# Minibinder design against mitochondrial thioredoxin

The target was mitochondrial thioredoxin from Amniota.

Target sequence: MAQRLLLRRFLTSVISRKPPQGVWASLTSTSLQTPPYNAGGLTGTPSPARTFHTTRVCSTTFNVQDGPDFQDRVVNSETPVVVDFHAQWCGPCKILGPRLEKMVAKQHGKVVMAKVDIDDHTDLAIEYEVSAVPTVLAIKNGDVVDKFVGIKDEDQLEAFLKKLIG

Starting binder sequence: SVELLEEMFEVLLAAFDLLRRGADPERVIRAVMREARRELGPGEYRGFKRQLREARRRMPPGDPAHQLMLRLLVRARRWIRRARAAQ

Modelled complex:
């Protein structure tokens, strides 16, 4: 069924009272996702790197690009993955993210960190029932095996990672 | 109906995006509630209001409206799943 009636009426009621210029046109195209993931995923089909050439093999942290990227690099990962759900409007996320990244780097590739911006990937947040940020999931063999919400200090993160790695 | 609940879910997604783009949180939430009141039956509307109240009650102090909408989206998805199961 077309969902246009309720959505149109909602948008009209919010925008018509005091619309910022341009918001209306933007919302009618693809308001629920950021533009563009490169075609071909990360399979080595060359797409020009966005701003610089990263060495993927050396990185223990990456930003999820889309659903297939999450499936390949998180769900199907042979290495345990910590998934950091975050957002730009989330102050504590800005403390937790770098801290977790540092602790993951100390594990010498025994765990990797996937960063999910929920503003870009709201569907993933909803699918994994992430109702607050920051939320960190531990995924091993495609299964969520542990989770926490909110900020943690380094000792708590070390314990979390040690439990995940074994 | 399930279809109507799914349409309301799309409204919640649009509301979340508007908040990300800087729309006034109170105006966005008020518009969401107005659509819910207009389109949902009395029982469905009461359920929707309960979800909003629960989401607000669980918010840490100082959380932005984005956090409230995220909680609502997750709870609404659960509600739709239960409604589908009950047919």
């Amino acid at each position: 069924m077309a969902q246009r009636l309720l959505l149109r009426r909602f948008l009209t009621s919010v925008i018509s009272r005091k619309p910022p210029q341009g918001v209306w046109a933007s919302l009618t195209s693809t308001s629920l996702q950021t533009p563009p993931y490169n075609a071909g995923g990360l399979t080595g089909t060359p797409s020009p790197a966005r701003t610089f050439h990263t060495t993927r093999v050396c990185s223990t942290t990456f930003n999820v690009q889309d659903g297939p990227d999450f499936q390949d690099r998180v769900v199907n990962s042979e290495t345990p993955v910590v998934v950091d759900f975050h957002a730009q409007w989330c102050g504590p996320c800005k403390i937790l993210g770098p801290r977790l990244e540092k602790m993951v780097a100390k594990q010498h590739g025994k765990v990797v960190m996937a960063k999910v911006d929920i503003d870009d990937h709201t569907d993933l947040a909803i699918e994994y029932e992430v109702s607050a940020v920051p939320t960190v999931l531990a995924i091993k063999n495609g299964d969520v095996v542990d989770k926490f919400v909110g900020i943690k200090d380094e000792d708590q993160l070390e314990a979390f990672l040690k439990k995940l790695i074994g | 109906s399930v279809e109507l609940l799914e349409e309301m879910f799309e409204v919640l997604l649009a509301a979340f995006d508007l908040l990300r783009r800087g729309a006034d949180p109170e105006r966005v939430i008020r518009a969401v509630m107005r659509e819910a009141r207009r389109e949902l039956g009395p029982g469905e509307y009461r359920g929707f209001k309960r979800q909003l109240r629960e989401a607000r009650r669980r918010m840490p102090p100082g959380d932005p409206a984005h956090q409230l909408m995220l909680r609502l989206l997750v709870r609404a998805r659960r509600w739709i799943r239960r409604a589908r199961a009950a047919q």

Every structure and every effect on binding described here was computed, not measured.

## 1. His66Tyr

The predicted binding verdict on His66Tyr in the binder was that it worsened. His66, at the start of helix 4, had rested against the target's Trp89, whereas with tyrosine the model gave no reliable placement. The larger ring may have been hard to accommodate beside the tryptophan, but without a trustworthy structure that remained a guess. The starting design stayed the incumbent, the best so far.

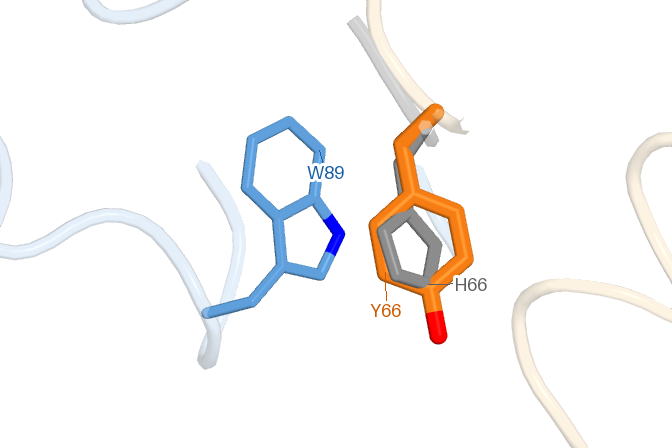
His66Tyr beside the target's Trp89, with the old side chain gray, the new one orange and target residues blue, as in all the close-ups. Each close-up shows one of several predicted models, with close polar atoms joined by dashes; only those that persist from model to model count as bonds in the text.

## 2. Phe16Lys+His66Pro

Relative to the incumbent, Phe16Lys+His66Pro made the predicted interaction much stronger. In helix 1, Phe16 had lain against the target's Trp89 and Thr122. Lysine gave up the tryptophan, kept Thr122 and formed a salt bridge with the target's Asp119. Pro66 retained the Trp89 contact with a compact ring that is generally well tolerated at the start of a helix.

Elsewhere, binder residues Val11, Glu35 and Val74 picked up the target's Leu7, Leu6 and Ile126 respectively, while Leu70 lost Ile118. Both the charge pairing and the proline were plausible contributors, but neither was tested alone. The pair was carried forward.

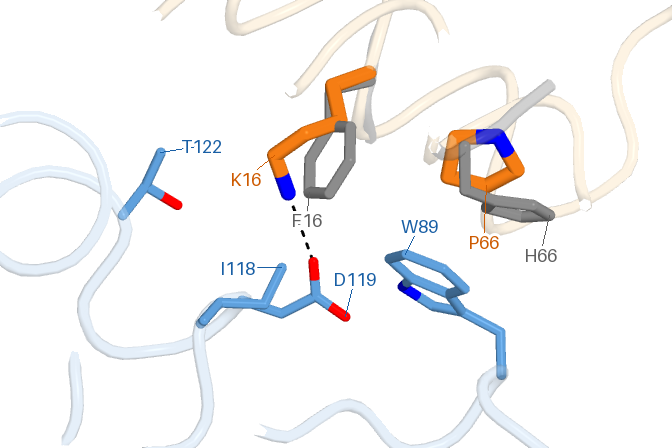
Phe16Lys+His66Pro with the target's Trp89, Ile118, Asp119 and Thr122.

## 3. Gln67Thr

The next substitution, Gln67Thr, hurt predicted binding badly. From helix 4, Gln67 had packed against the target's Trp89 and Ala132 and hydrogen-bonded to the backbone of Ser131. Threonine only grazed Trp89 and Ser131, and the binder's Leu70 also came away from Ala132. Although threonine is polar too, it was probably too short to do the work of glutamine's amide against an exposed stretch of main chain. Gln67 was kept.

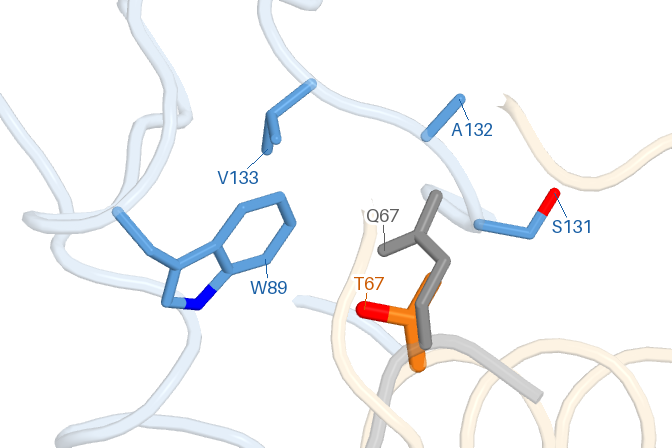
Gln67Thr with the target's Trp89, Ser131, Ala132 and Val133.

## 4. Arg78Trp

In the model, Arg78Trp rendered the binder far less sticky toward the target. Arg78, further along helix 4, had formed a salt bridge with the target's Glu129, and tryptophan found no lasting contact at all. The likely cost was the exchange of a flexible, charged partner for a bulky neutral ring with nothing to settle against. The substitution was discarded.

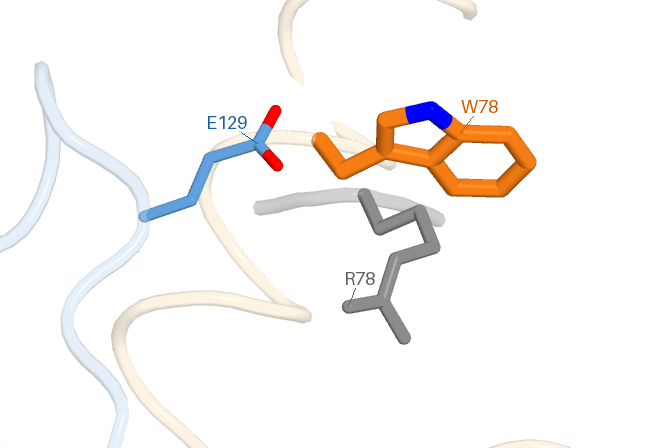
Arg78Trp and the target's Glu129.

## 5. Ala15Leu

With Ala15Leu present, the binder's predicted hold on the target loosened. Both alanine and leucine at this helix 1 position touched the target's Phe10, but with leucine the pose shifted. The binder's Met8 and Val11 lost the target's Leu6, and its Leu18 lost Phe10. I read this as a snug site, where extra hydrophobic bulk displaced the neighbours instead of filling a gap. Alanine stayed.

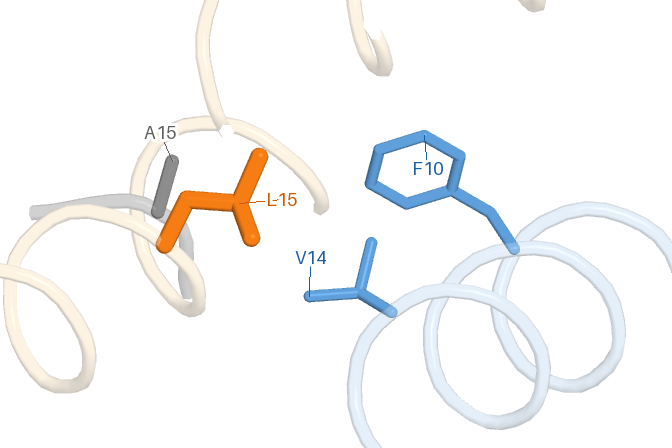
Ala15Leu with the target's Phe10 and Val14.

## 6. Pro60Leu

For Pro60Leu, the computed verdict was improved binding. Position 60 lay in a binder loop, and neither residue made a stable contact with the target. Elsewhere, the binder's Arg27 ceased to touch the target's Arg17, ending a close approach of positive charges. That relief, or a more flexible loop, might have helped, but no contact at the substituted site explained the gain. This design became the incumbent.

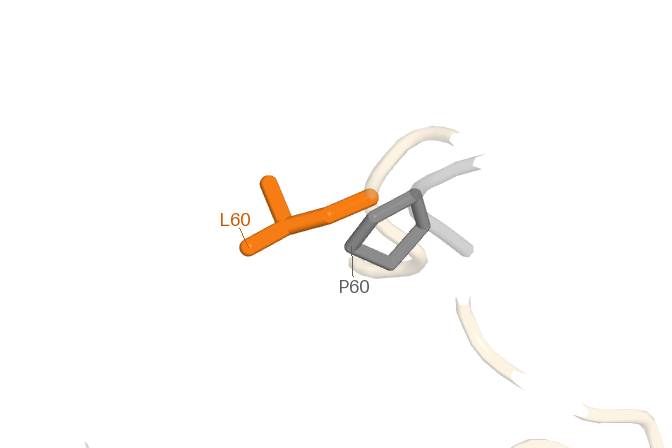
Pro60Leu, with no target residue near enough to be drawn.

## 7. Glu7Arg

Compared with the incumbent, Glu7Arg left the predicted interaction neither stronger nor weaker. Glu7, early in helix 1, had only brushed the target's Leu6. Arg7 lay against the target's Gln3 and made a hydrogen bond to it involving the backbone. The binder's Glu10 also reached Gln3, and its Leu18 reached Leu11, but Met8 lost Leu6 and Val11 lost Leu7. The gains and losses apparently cancelled, and the incumbent stood.

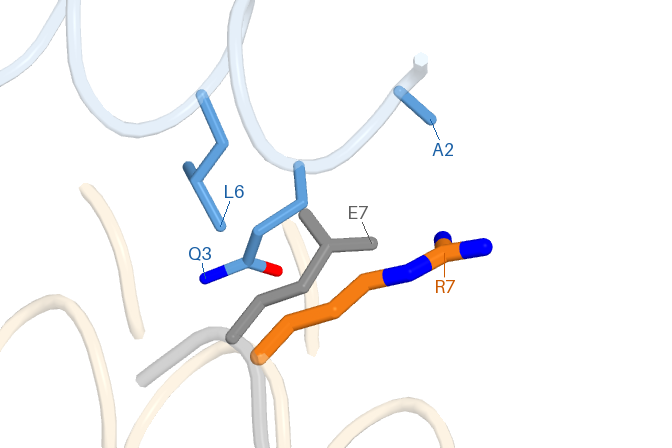
Glu7Arg with the target's Ala2, Gln3 and Leu6.

## 8. Arg20Met

Turning to Arg20Met, this substitution hurt predicted binding. Arg20 in helix 1 had packed against the target's Asp119; methionine did the same and reached Trp89 as well, so packing alone did not explain the decline. A positive charge near the aspartate may have been useful even without a defined salt bridge, and a neutral thioether could not supply it. Arg20 was retained.

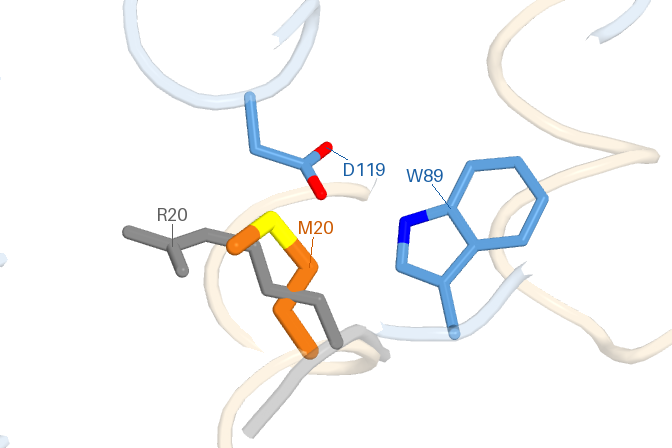
Arg20Met with the target's Trp89 and Asp119.

## 9. Glu39Pro

Glu39Pro left the modelled binder much less inclined to stick to the target. Glu39, in helix 2, had both touched the target's Leu6 and formed a salt bridge with its Arg9. Proline kept only the leucine contact. The binder's Met8 and Glu35 lost Leu6 and its Leu13 lost Thr122, while new contacts, including Val28 with the target's Phe10 and Arg81 with its Glu129, did not compensate.

The missing charge was one probable cause. Proline also lacks a backbone amide hydrogen, so it may have strained the helix. The incumbent was unchanged.

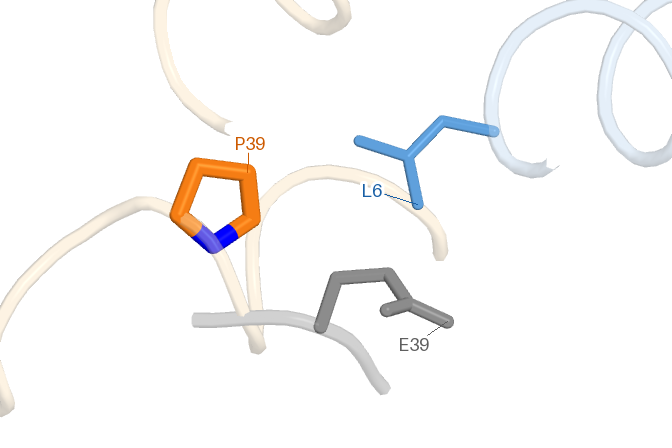
Glu39Pro and the target's Leu6, with the old binder laid onto the new pose.

## 10. Arg77Gly+Arg78His

Once Arg77Gly+Arg78His was in place, the computed grip on the target slackened. In helix 4, Arg77 had leaned on the target's Ile126, which glycine scarcely reached. His78 hydrogen-bonded to the backbone of Ile126 and touched Glu129, but the salt bridge was gone. The binder's Arg20 also lost the target's Asp119.

Lost packing, lost charge and glycine's poor helix propensity could each have contributed, and this step could not separate them. Both arginines stayed.

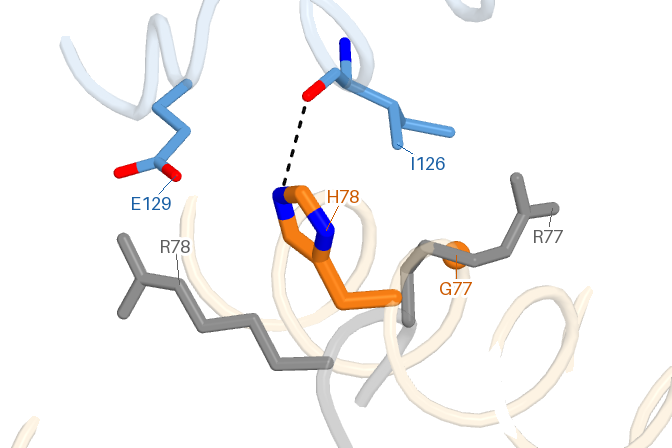
Arg77Gly+Arg78His with the target's Ile126 and Glu129.

## 11. Arg27Tyr

The verdict on Arg27Tyr was that predicted binding held steady. Arg27 in helix 2 had hydrogen-bonded to the backbone of the target's Val14, whereas tyrosine lay against Val14 and Arg17. The target's Leu6 meanwhile gained the binder's Glu7 and lost its Glu35. Aromatic packing seemed a fair trade for the hydrogen bond, but it offered no advantage and was not adopted.

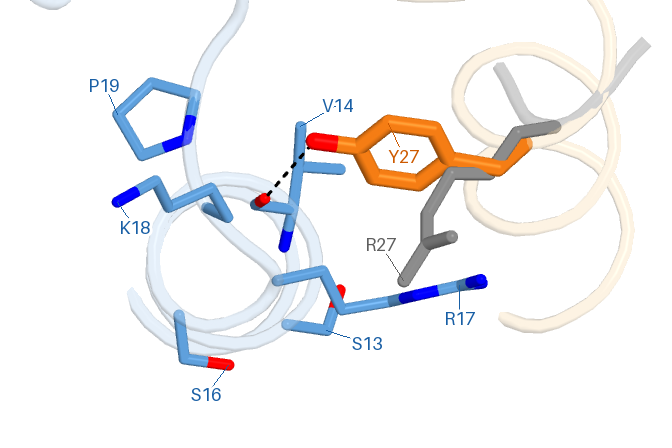
Arg27Tyr with the target's Ser13, Val14, Ser16, Arg17, Lys18 and Pro19.

## 12. Glu10Val+Val32Arg

Against the incumbent, Glu10Val+Val32Arg made the predicted interaction far weaker. The binder's Glu10, in helix 1, had just skimmed the target's Leu7, and valine met Thr12 instead. In helix 2, Val32 had packed against the target's Phe10, while arginine had no consistent partner.

The pose moved, costing the binder's Met8 and Val11 their contact with Leu6, and Phe9 its contact with Ile126. New polar links, from binder Arg20 to the backbone of target Asp119 and from binder Glu39 to target Arg4, did not make up for this. I suspected the long, charged side chain introduced into the hydrophobic seat for Phe10, though Glu10Val could not be cleared. Neither was kept.

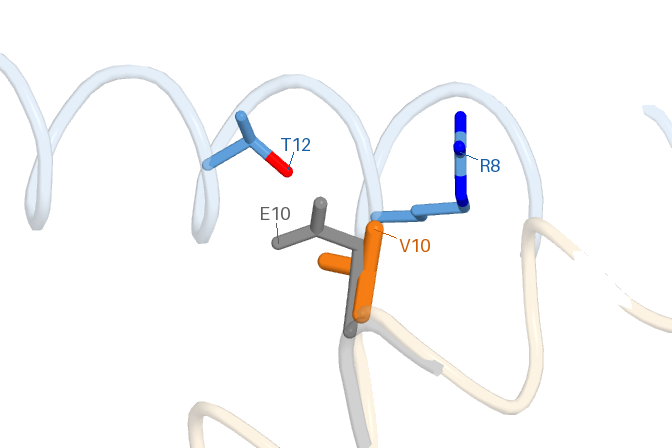
Glu10Val with the target's Arg8 and Thr12, the old binder laid onto the new pose.

## 13. Arg38Asn

As for Arg38Asn, it made no real difference to predicted binding. Arg38 in helix 2 had packed against the target's Arg9, bringing like charges together. Asparagine removed both the repulsion and the packing, making no persistent contact, while the binder's Arg27 and Arg34 gained hydrogen bonds to the target's Ser13. Perhaps the repulsion had been mild, or the packing had paid for it. The incumbent remained.

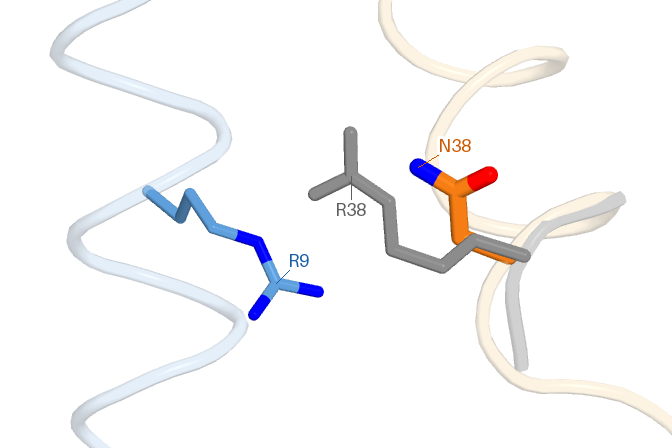
Arg38Asn and the target's Arg9.

## 14. Glu10Arg

In the prediction, Glu10Arg made the binder stickier toward the target. Like the glutamate before it, arginine at this helix 1 position made only glancing contact with the target's Leu7. The contacts therefore did not account for the improvement, nor did simple charge complementarity, since that part of the target was already rich in arginine. The substitution joined the incumbent.

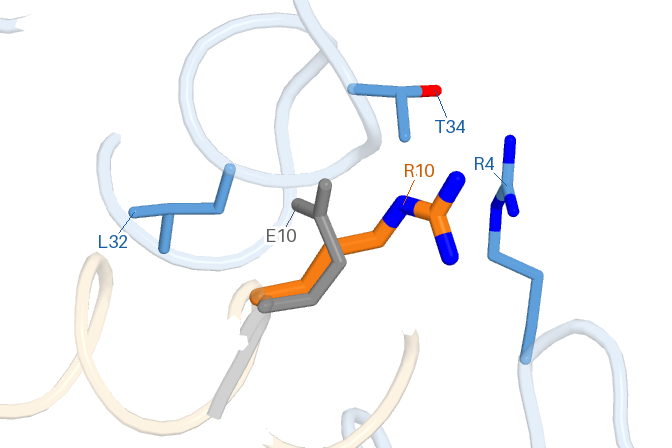
Glu10Arg with the target's Arg4, Leu32 and Thr34.

## 15. Leu70Tyr+Arg78Lys

With Leu70Tyr+Arg78Lys present, the binder's expected hold loosened. Leu70 in helix 4 had nestled against the target's Ile118, Ser131 and Ala132. Tyrosine gave up Ala132, reached Trp89 and Thr122, and hydrogen-bonded to Asp119, Thr122 and the backbone of Ile118. Lys78 preserved the salt bridge with the target's Glu129.

However, the binder's Lys16 lost its salt bridge to Asp119, Leu13 lost Thr122 and Val74 lost Ile126. Tyrosine may have made its contacts at its neighbours' expense, or lysine may have been an imperfect stand-in for arginine. The pair was dropped.

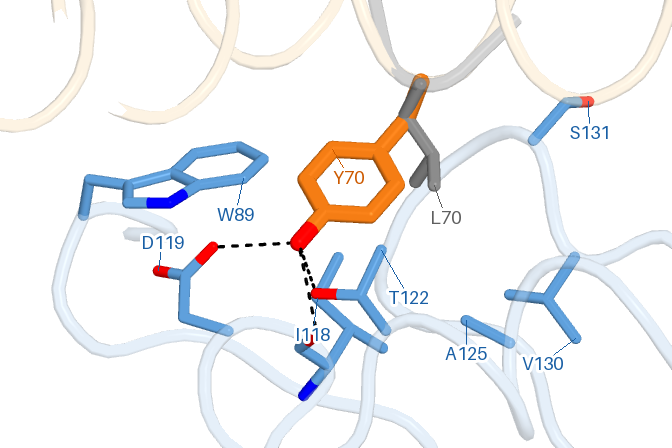
Leu70Tyr with the target's Trp89, Ile118, Asp119, Thr122, Ala125, Val130 and Ser131.

## The final design

The best design came from step 14 and carried Glu10Arg+Phe16Lys+Pro60Leu+His66Pro. Its predicted binding was far better than that of the starting design, and its interface was modelled with confidence.

Final binder sequence: SVELLEEMFRVLLAAKDLLRRGADPERVIRAVMREARRELGPGEYRGFKRQLREARRRMLPGDPAPQLMLRLLVRARRWIRRARAAQ

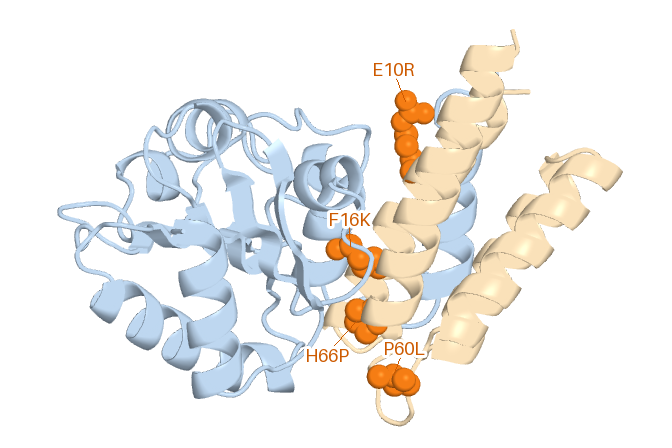
The whole final complex, with the target pale blue, the binder pale orange and the side chains that differ from the start as orange spheres.

## What this target wants from a binder

At the target's N-terminal helix, the predictions favored a close-fitting hydrophobic seat for Phe10, built from the binder's Val11, Ala14, Ala15, Leu18, Ala31 and Val32, with position 15 kept small. Beside it, the binder's Glu35 and Glu39 supplied acidic partners for the target's Arg9 while covering Leu6.

On the other patch, they favored basic side chains, with Lys16 and Arg20 facing the target's Asp119 and Arg78 facing its Glu129. Gln67 provided a long polar side chain to reach the target's backbone at Ser131 and Val133. Pro66, adopted together with Lys16, lay against the target's Trp89, and the binder's Leu70, Leu73, Val74 and Arg77 covered the surface around Ile118, Ile126 and Ser131. Leu60 and Arg10 were also preferred, for reasons the contacts left open.

The predictions disfavored added bulk at binder position 15, tyrosine at 66, a short side chain at 67, proline at 39, and neutral replacements at 20 and 78. Charge at 32 and tyrosine at 70 were suspect, though tried only in pairs. Positions 7, 27 and 38 tolerated the substitutions tested, and new contacts brought no predicted benefit when established ones were lost along the way.